The binder covers a largely helical face of chorismate mutase from Alphaproteobacteria. A cluster of acidic side chains lies at one end, a small nonpolar patch in the middle, and a proline among more charged residues at the other end.

Target sequence: MSSHKIFTEKRKAIEYPARKCTTMAELRDEIDQLDRVIVELLSVRQGCMEQAAEIKQDRNLVRDEERVEDVVAKVLAHADKVGAHPELVEMLYRDMIEWCINYEMTVFDSARDGD

Starting minibinder, 93 residues: SRLRAALRRANPNEVFRILIQIIRAGSKRYMREFRRSRRGARRALRDLRRAFAEGARLAREIHAGDPEAQRKVRKAQENFAVRDSVHGSQLRR

Co-folded model of the target and the binder:
């Protein structure tokens, strides 16, 4: 099964999380399902950091301040479109990006000469 | 002014960083005020708009002969435009 089909099916399920739950048990099940999808997407994004470490030829290319600000701007615009609170999205993305930069440096170093 | 002095000694990357920090600080204040009152949020957004406009103007003047610094100002302006649109949309709801 292609990765695109997996994300398409999960996105369809996520498109209806605004359904009213009548019990907390139902709501917790909805949240648990969302959390599984979120973590799966984080894992996929982490893999992109590993690819970036292989592609970049110079360690100082890993931290790119213009790119960080571009990513944050894009996710804020999308948050506005889909009704996610921008403060939440920015907070999560800045912490995630900082962690991912350091992770990418670790992958970069381990693949080459072990600084 | 401290802003002018900082911009005078800044290389293009530092110009970008200074302008982004204006955006981030103003946006943080805006979000804090938005939790309290729309009037406070509107004031914070006006203050952010003014602070960024002044920073961008100074950066363009001080670095008029530096094409890379001018590019960094334009990138910061693009970033600001997104922030401004998101905050303005939020206030209109």
């Amino acid at each position: 099964m292609s990765s695109h089909k997996i994300f398409t099916e999960k996105r369809k399920a996520i498109e209806y999380p605004a359904r009213k739950c009548t019990t907390m048990a139902e709501l917790r099940d909805e949240i648990d399902q969302l959390d599984r999808v979120i973590v799966e997407l984080l894992s996929v994004r982490q893999g992109c950091m590993e690819q970036a470490a292989e592609i970049k030829q110079d360690r100082n290319l890993v931290r790119d301040e213009e790119r960080v600000e571009d990513v944050v701007a894009k996710v804020l615009a999308h948050a506005d479109k889909v009704g996610a609170h921008p403060e939440l999205v920015e907070m999560l993305y800045r912490d995630m990006i900082e962690w991912c930069i350091n992770y990418e440096m670790t992958v970069f170093d381990s693949a080459r000469d072990g600084d | 002014s401290r802003l002018r002095a900082a911009l005078r000694r800044a290389n293009p990357n530092e110009v970008f960083r200074i302008l982004i920090q204006i955006i981030r600080a103003g946006s943080k204040r805006y979000m804090r005020e938005f939790r309290r009152s729309r009037r406070g949020a509107r004031r914070a957004l006006r203050d952010l708009r003014r602070a960024f406009a002044e920073g961008a103007r100074l950066a363009r003047e001080i670095h008029a002969g530096d094409p890379e610094a001018q590019r960094k100002v334009r990138k910061a302006q693009e970033n600001f435009a997104v922030r401004d649109s998101v905050h303005g949309s939020q206030l209109r709801r």

The structures and binding outcomes described here all come from computation, not experiment.

Binder helices 2 and 4 form the interface. Their Arg17, Arg35, Arg71 and Lys72 pair with target glutamates, while binder Arg24 and Arg83 sit near a like charge, target Arg94. Each round alters the reference, the best binder so far.

## Round 1: Met31Trp, Asn79Ile

With Met31Trp and Asn79Ile, predicted binding goes up from the start. On helix 2, methionine touches only target Glu87, whereas the broad indole also covers target His85 and Pro86. On helix 4, isoleucine trades a hydrogen bond to the backbone of target Glu69 for packing against that residue. Extra buried surface plausibly helps, though neither substitution is tested alone. Both carry forward.

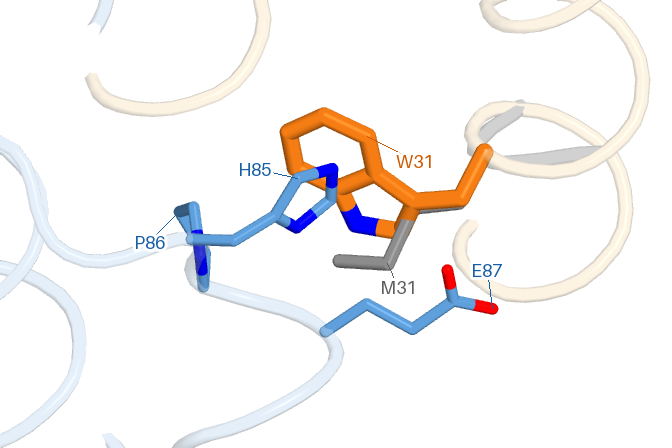
Met31Trp by target His85, Pro86 and Glu87, with the old binder overlaid on the new pose, the old side chain gray, the new orange and target residues blue. The close-ups each come from a single predicted structure, whose polar contacts are dashed; some don't hold up in repeat predictions, and the text doesn't count them.

## Round 2: Arg24Trp, Arg71Tyr

For Arg24Trp with Arg71Tyr, computed binding heads sharply downward. In the reference, binder Arg24 leans on target Arg94, and binder Arg71 forms a salt bridge with target Glu66. Losing that bridge may outweigh any relief of repulsion, but the variant cannot be placed reliably.

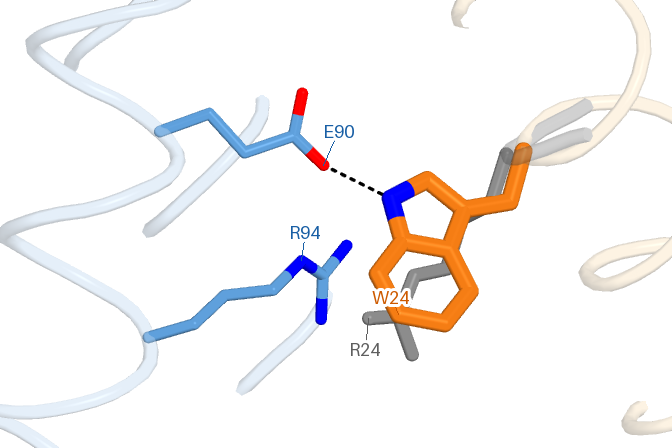
Arg24Trp with target Glu90 and Arg94.

## Round 3: Ile20Tyr, Ile79Tyr, Arg83Leu

According to the model, Ile20Tyr, Ile79Tyr and Arg83Leu together greatly decrease binding. Both isoleucines rest against target Glu69, where tyrosines may be too bulky, and leucine cannot keep the arginine's salt bridge to target Glu90. No dependable pose emerges to check either idea.

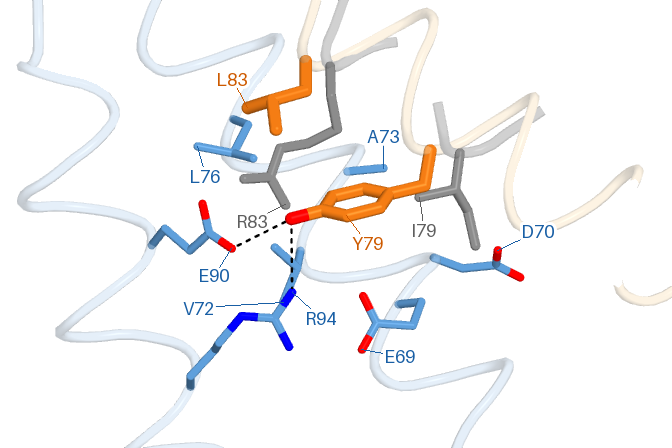
Ile79Tyr and Arg83Leu with target Glu69, Leu76, Glu90 and Arg94.

## Round 4: Trp31Tyr, Lys75Val, Arg83Tyr

One would expect the Trp31Tyr, Lys75Val, Arg83Tyr variant to bind far more weakly than the reference. It shrinks the ring over target Pro86 and removes the charges that pair with target Asp70 and Glu90. Its placement is uncertain, and no single substitution can be blamed.

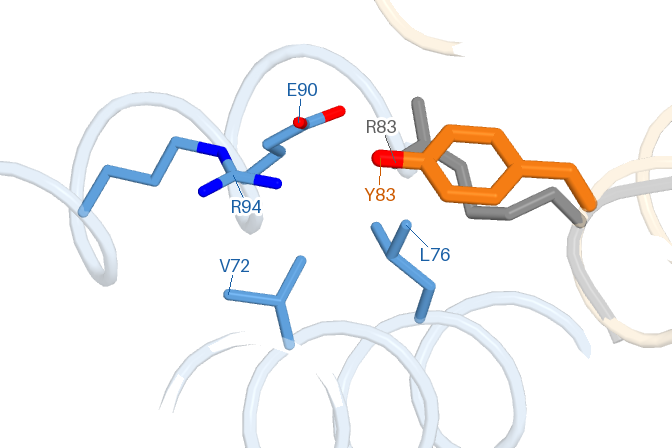
Arg83Tyr, overlaid on the earlier pose, with target Leu76, Glu90 and Arg94.

## Round 5: Asn13Gln, Arg71Met, Gln90Glu

With Asn13Gln, Arg71Met and Gln90Glu, predicted binding goes down. Binder Gln13 gains a hydrogen bond to target Glu65, but methionine gives up the bridge to target Glu66. Binder Glu90 still touches target Phe7, yet puts a negative charge beside target Asp80, where glutamine makes a hydrogen bond. The electrostatic costs probably dominate.

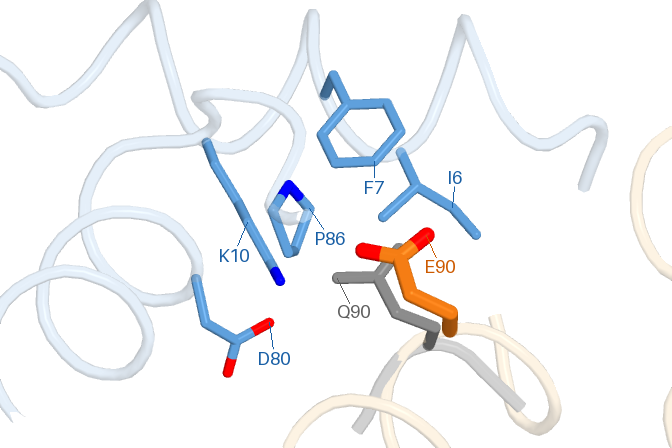
Gln90Glu with target Phe7, Lys10 and Asp80.

## Round 6: Arg71Trp, Lys72Tyr, Gln90Tyr

For Arg71Trp, Lys72Tyr and Gln90Tyr, the direction of computed binding is downward. Aromatics replace the cations paired with target Glu66 and the amide bonded to target Asp80. Poorer charge matching is a likely cause, though the new contacts cannot be trusted.

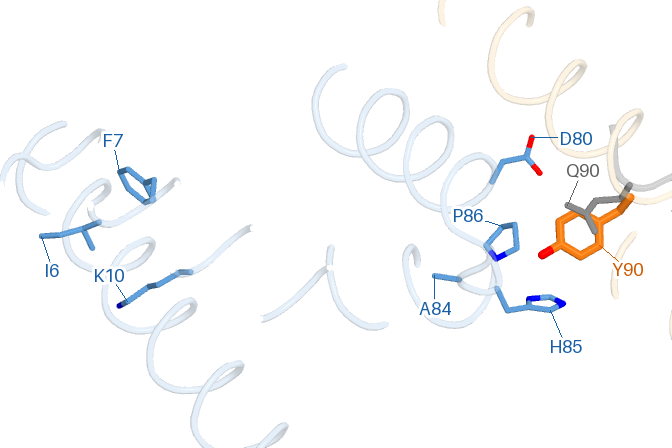
Gln90Tyr with target Phe7, Asp80 and Pro86.

## Round 7: Arg24Lys, Lys75Thr

In the model, Arg24Lys with Lys75Thr leaves binding about the same. Lysine keeps both the contact and the like charge at target Arg94. Threonine still touches target Glu66 but loses the salt bridge to target Asp70, suggesting that this bridge is dispensable here. The reference stands.

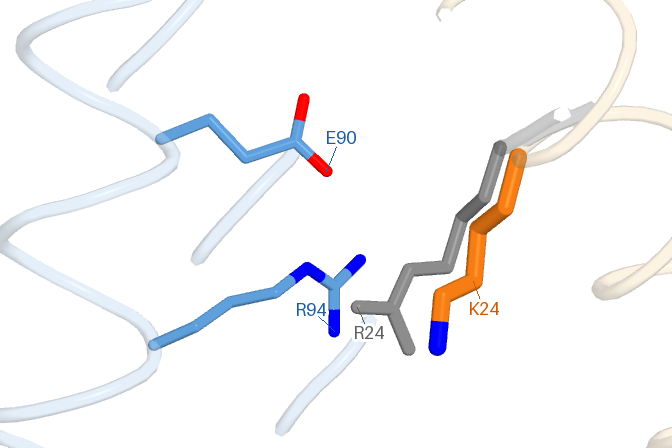
Arg24Lys with target Glu90 and Arg94.

## Round 8: Arg17His, Ile20Met, Arg46Asp

The Arg17His, Ile20Met, Arg46Asp variant is expected to bind more tightly. Histidine stays against target Glu65, with a hydrogen bond replacing the salt bridge; methionine keeps the contact with target Glu69; and binder Asp46, on helix 3, has no lasting target partner.

Elsewhere, binder Arg93 engages the backbone and carboxylate of target Asp80, while some contacts near the target's N-terminus disappear. The source of the gain is unclear, and all three substitutions enter the reference.

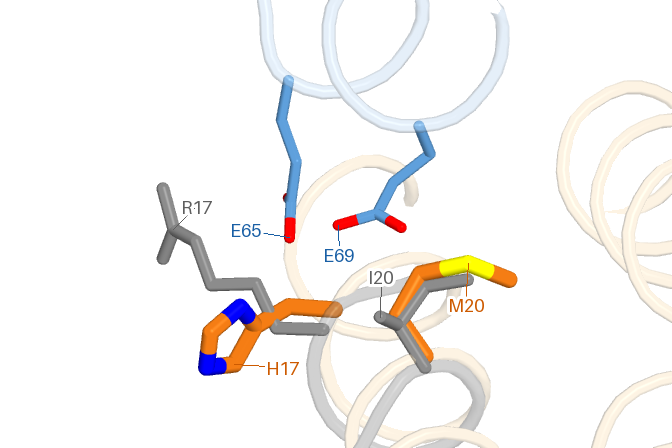
Arg17His and Ile20Met with target Glu65 and Glu69.

## Round 9: Phe16Tyr, Arg35Glu, Lys72Ile

With Phe16Tyr, Arg35Glu and Lys72Ile, predicted binding drops steeply. No clear pose results, but the reference suggests reasons. Glutamate would face target Glu87 with a like charge, isoleucine cannot form an ion pair with target Glu66, and tyrosine adds a hydroxyl to a ring already nestled among target Glu65, Glu66 and Glu69.

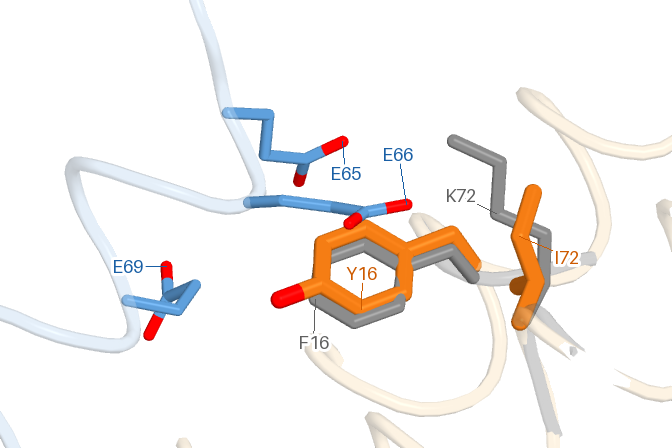
Phe16Tyr and Lys72Ile, overlaid on the earlier pose, with target Glu65, Glu66 and Glu69.

## Round 10: Lys75His, Arg83Tyr, Arg93Asp

For Lys75His, Arg83Tyr and Arg93Asp, computed binding moves upward. Histidine exchanges the salt bridge to target Asp70 for hydrogen bonds to it and target Glu66. Tyrosine stays on target Leu76 and hydrogen-bonds to target Glu90 and Arg94. Its hydroxyl can both donate and accept, which may suit this mixed pair better than arginine, which attracts one and repels the other. In a binder loop, Asp93 lets go of target Asp80.

All three are kept. Arg83Tyr also appears in round 4, so the accompanying residues evidently matter.

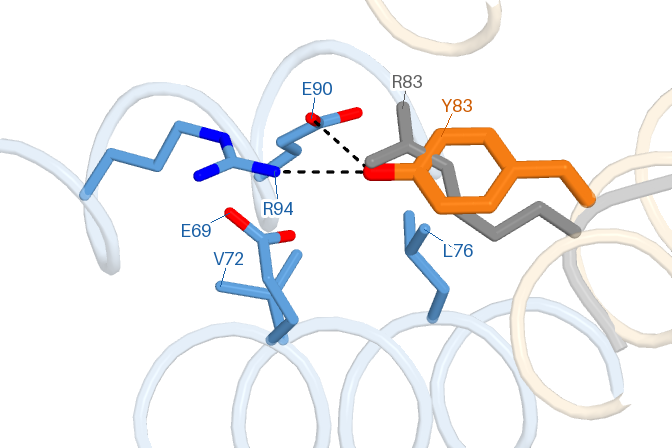
Arg83Tyr with target Leu76, Glu90 and Arg94, the old binder overlaid on the new pose.

## Round 11: Arg24Tyr, Arg35Tyr, His75Tyr

The model has Arg24Tyr, Arg35Tyr and His75Tyr greatly decreasing binding. The salt bridge to target Glu87 is forfeited, and the new rings may fit poorly by target Arg94, Glu66 and Asp70. The complex is too uncertain to say more.

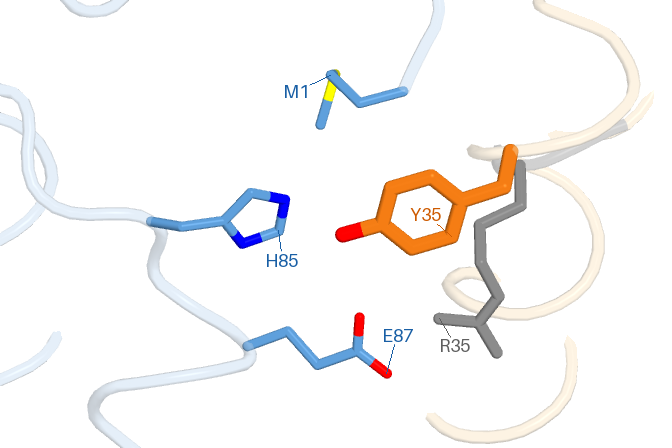
Arg35Tyr, overlaid on the earlier pose, with target Met1, His85 and Glu87.

## Round 12: Phe16Ile, His17Tyr, Met20Tyr

One would expect far weaker binding from Phe16Ile, His17Tyr and Met20Tyr. These neighbouring helix 2 positions lie against target Glu65, Glu66 and Glu69 in the reference. Reshaping them together may spoil that fit, although no reliable structure shows how.

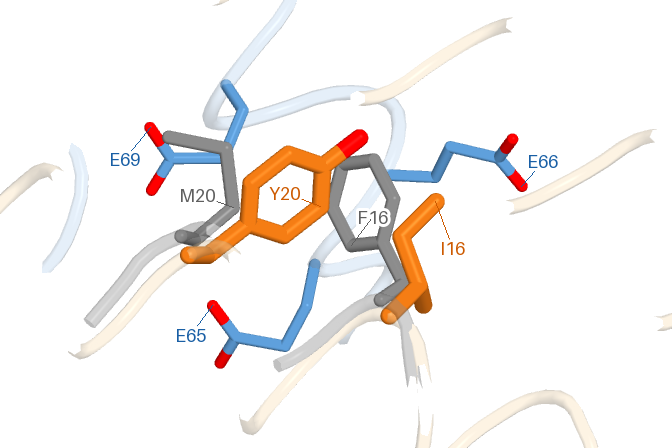
Phe16Ile and Met20Tyr with target Glu65, Glu66 and Glu69.

## Round 13: Met20Ile

With the reversion Met20Ile alone, predicted binding rises, giving a new reference. Either residue touches target Glu69, and binder His75 loses some packing against target Asp70, so the contacts do not explain the gain. Perhaps the less flexible isoleucine is cheaper to hold in place. Round 8 may therefore improve despite its methionine.

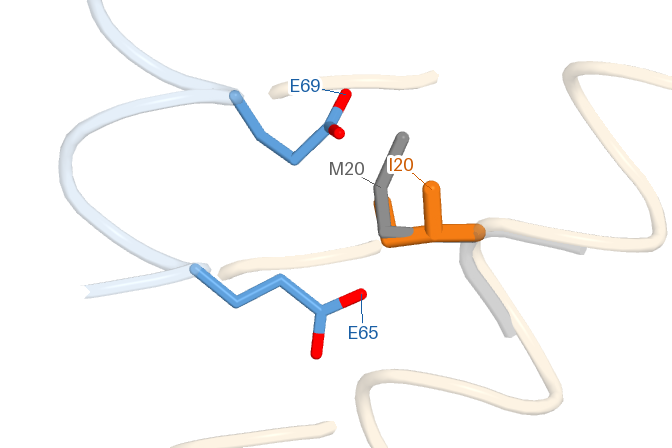
Met20Ile with target Glu65 and Glu69.

## Round 14: Arg35Leu, Arg71Asn, Val86Trp

Arg35Leu, Arg71Asn and Val86Trp send computed binding sharply downward. The cations facing target Glu87 and Glu66 are removed, and an indole must fit where valine sits among target Leu76, Asp80 and Pro86. Lost attraction and crowding are both plausible, but the pose is unresolved.

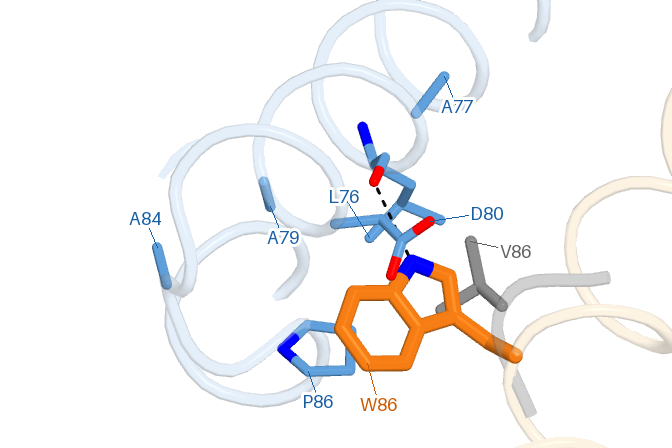
Val86Trp with target Leu76, Asp80 and Pro86.

## Round 15: Trp31Phe, Gln90Val

As modelled, Trp31Phe with Gln90Val decreases binding. Phenylalanine still reaches target His85, Pro86 and Glu87, with a smaller ring. Valine stays on target Pro86 but loses target Phe7 and the hydrogen bond to target Asp80, while binder Phe34 leaves target Ser3. Either substitution could be responsible.

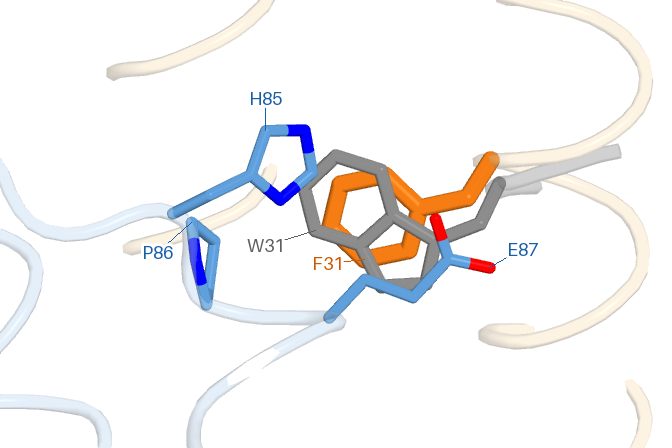
Trp31Phe with target His85, Pro86 and Glu87.

## Round 16: Arg38Lys, Ala56Val

The Arg38Lys, Ala56Val variant is expected to bind about as tightly as the reference. Neither helix 3 position engages the target consistently, before or after, which probably explains the indifference. Neither substitution is kept.

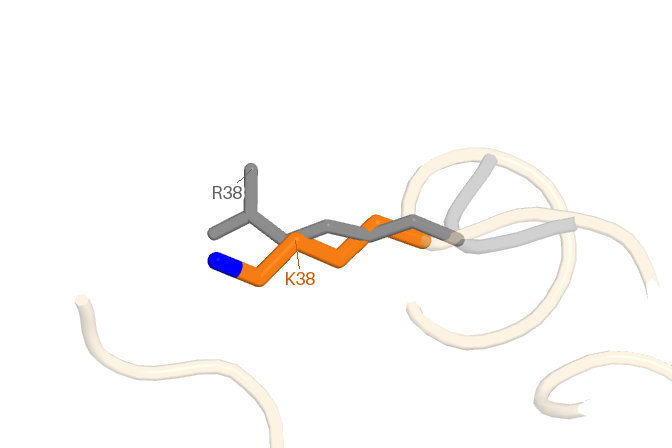
Arg38Lys, with no target residue near enough to draw.

## Round 17: His17Asp

With His17Asp, predicted binding falls. Histidine lies against target Glu65 and hydrogen-bonds to it; aspartate does neither, and binder Phe16 loses touch with that glutamate too. Since arginine and histidine both engage it, repulsion between carboxylates is a reasonable inference.

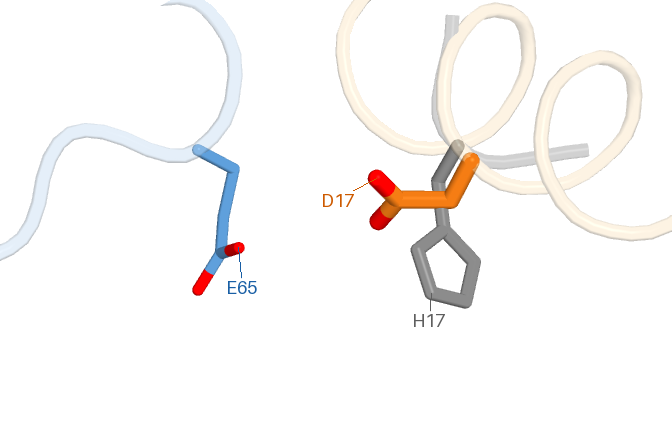
His17Asp with target Glu65.

## Round 18: Ser1Gly

For Ser1Gly, computed binding shows no real movement. The binder's first residue makes no persistent target contact in either form, and the reference is retained.

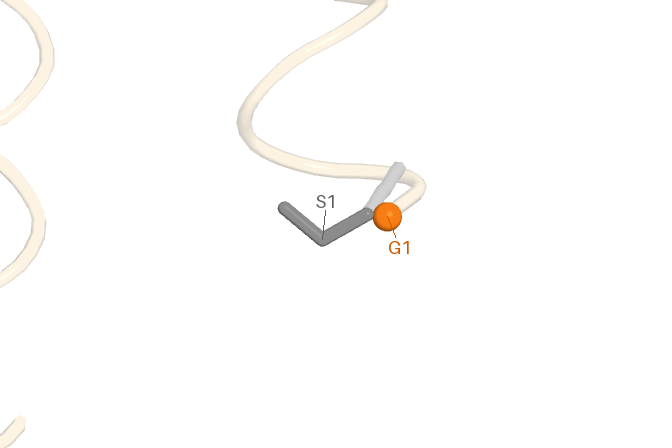
Ser1Gly, with no target residue close enough to show.

## What this target wants

The best design is that of round 13, predicted to bind far better than the start and with a confidently modelled interface. It carries Arg17His, Met31Trp, Arg46Asp, Lys75His, Asn79Ile, Arg83Tyr and Arg93Asp.

Final sequence: SRLRAALRRANPNEVFHILIQIIRAGSKRYWREFRRSRRGARRALDDLRRAFAEGARLAREIHAGDPEAQRKVRHAQEIFAVYDSVHGSQLRD

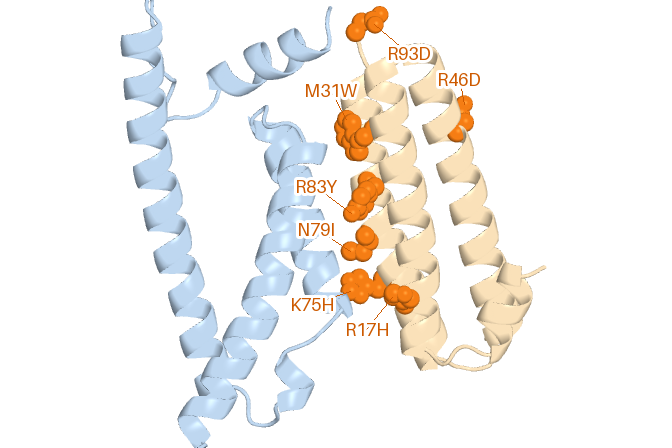
The final complex, with the target pale blue, the binder pale orange and side chains that differ from the start as orange spheres.

At the target's acidic cluster, the predictions favor cations and hydrogen-bond donors: binder His17 for target Glu65, binder Arg71 and Lys72 for target Glu66, and binder His75 for target Glu66 and Asp70. Binder Phe16, Ile20 and Ile79 supply nonpolar packing around target Glu69, with isoleucine preferred to methionine at position 20.

Further along, they favor designs with compact binder Val82 and Val86 over target Ala73 and Leu76, and broad binder Trp31 over target Pro86. Polar partners complete the site: binder Arg35 for target Glu87, binder Tyr83 for target Glu90 and Arg94, and binder Ser89 and Gln90 for target Asp80.

They disfavor acids facing acids at binder positions 17, 35 and 90, removing the cations at 35, 71 and 72, and bulky aromatics at 20, 79 and 86. Among interface positions, only 17 and 20 are changed alone, so the other preferences are inferred from grouped substitutions and modelled contacts.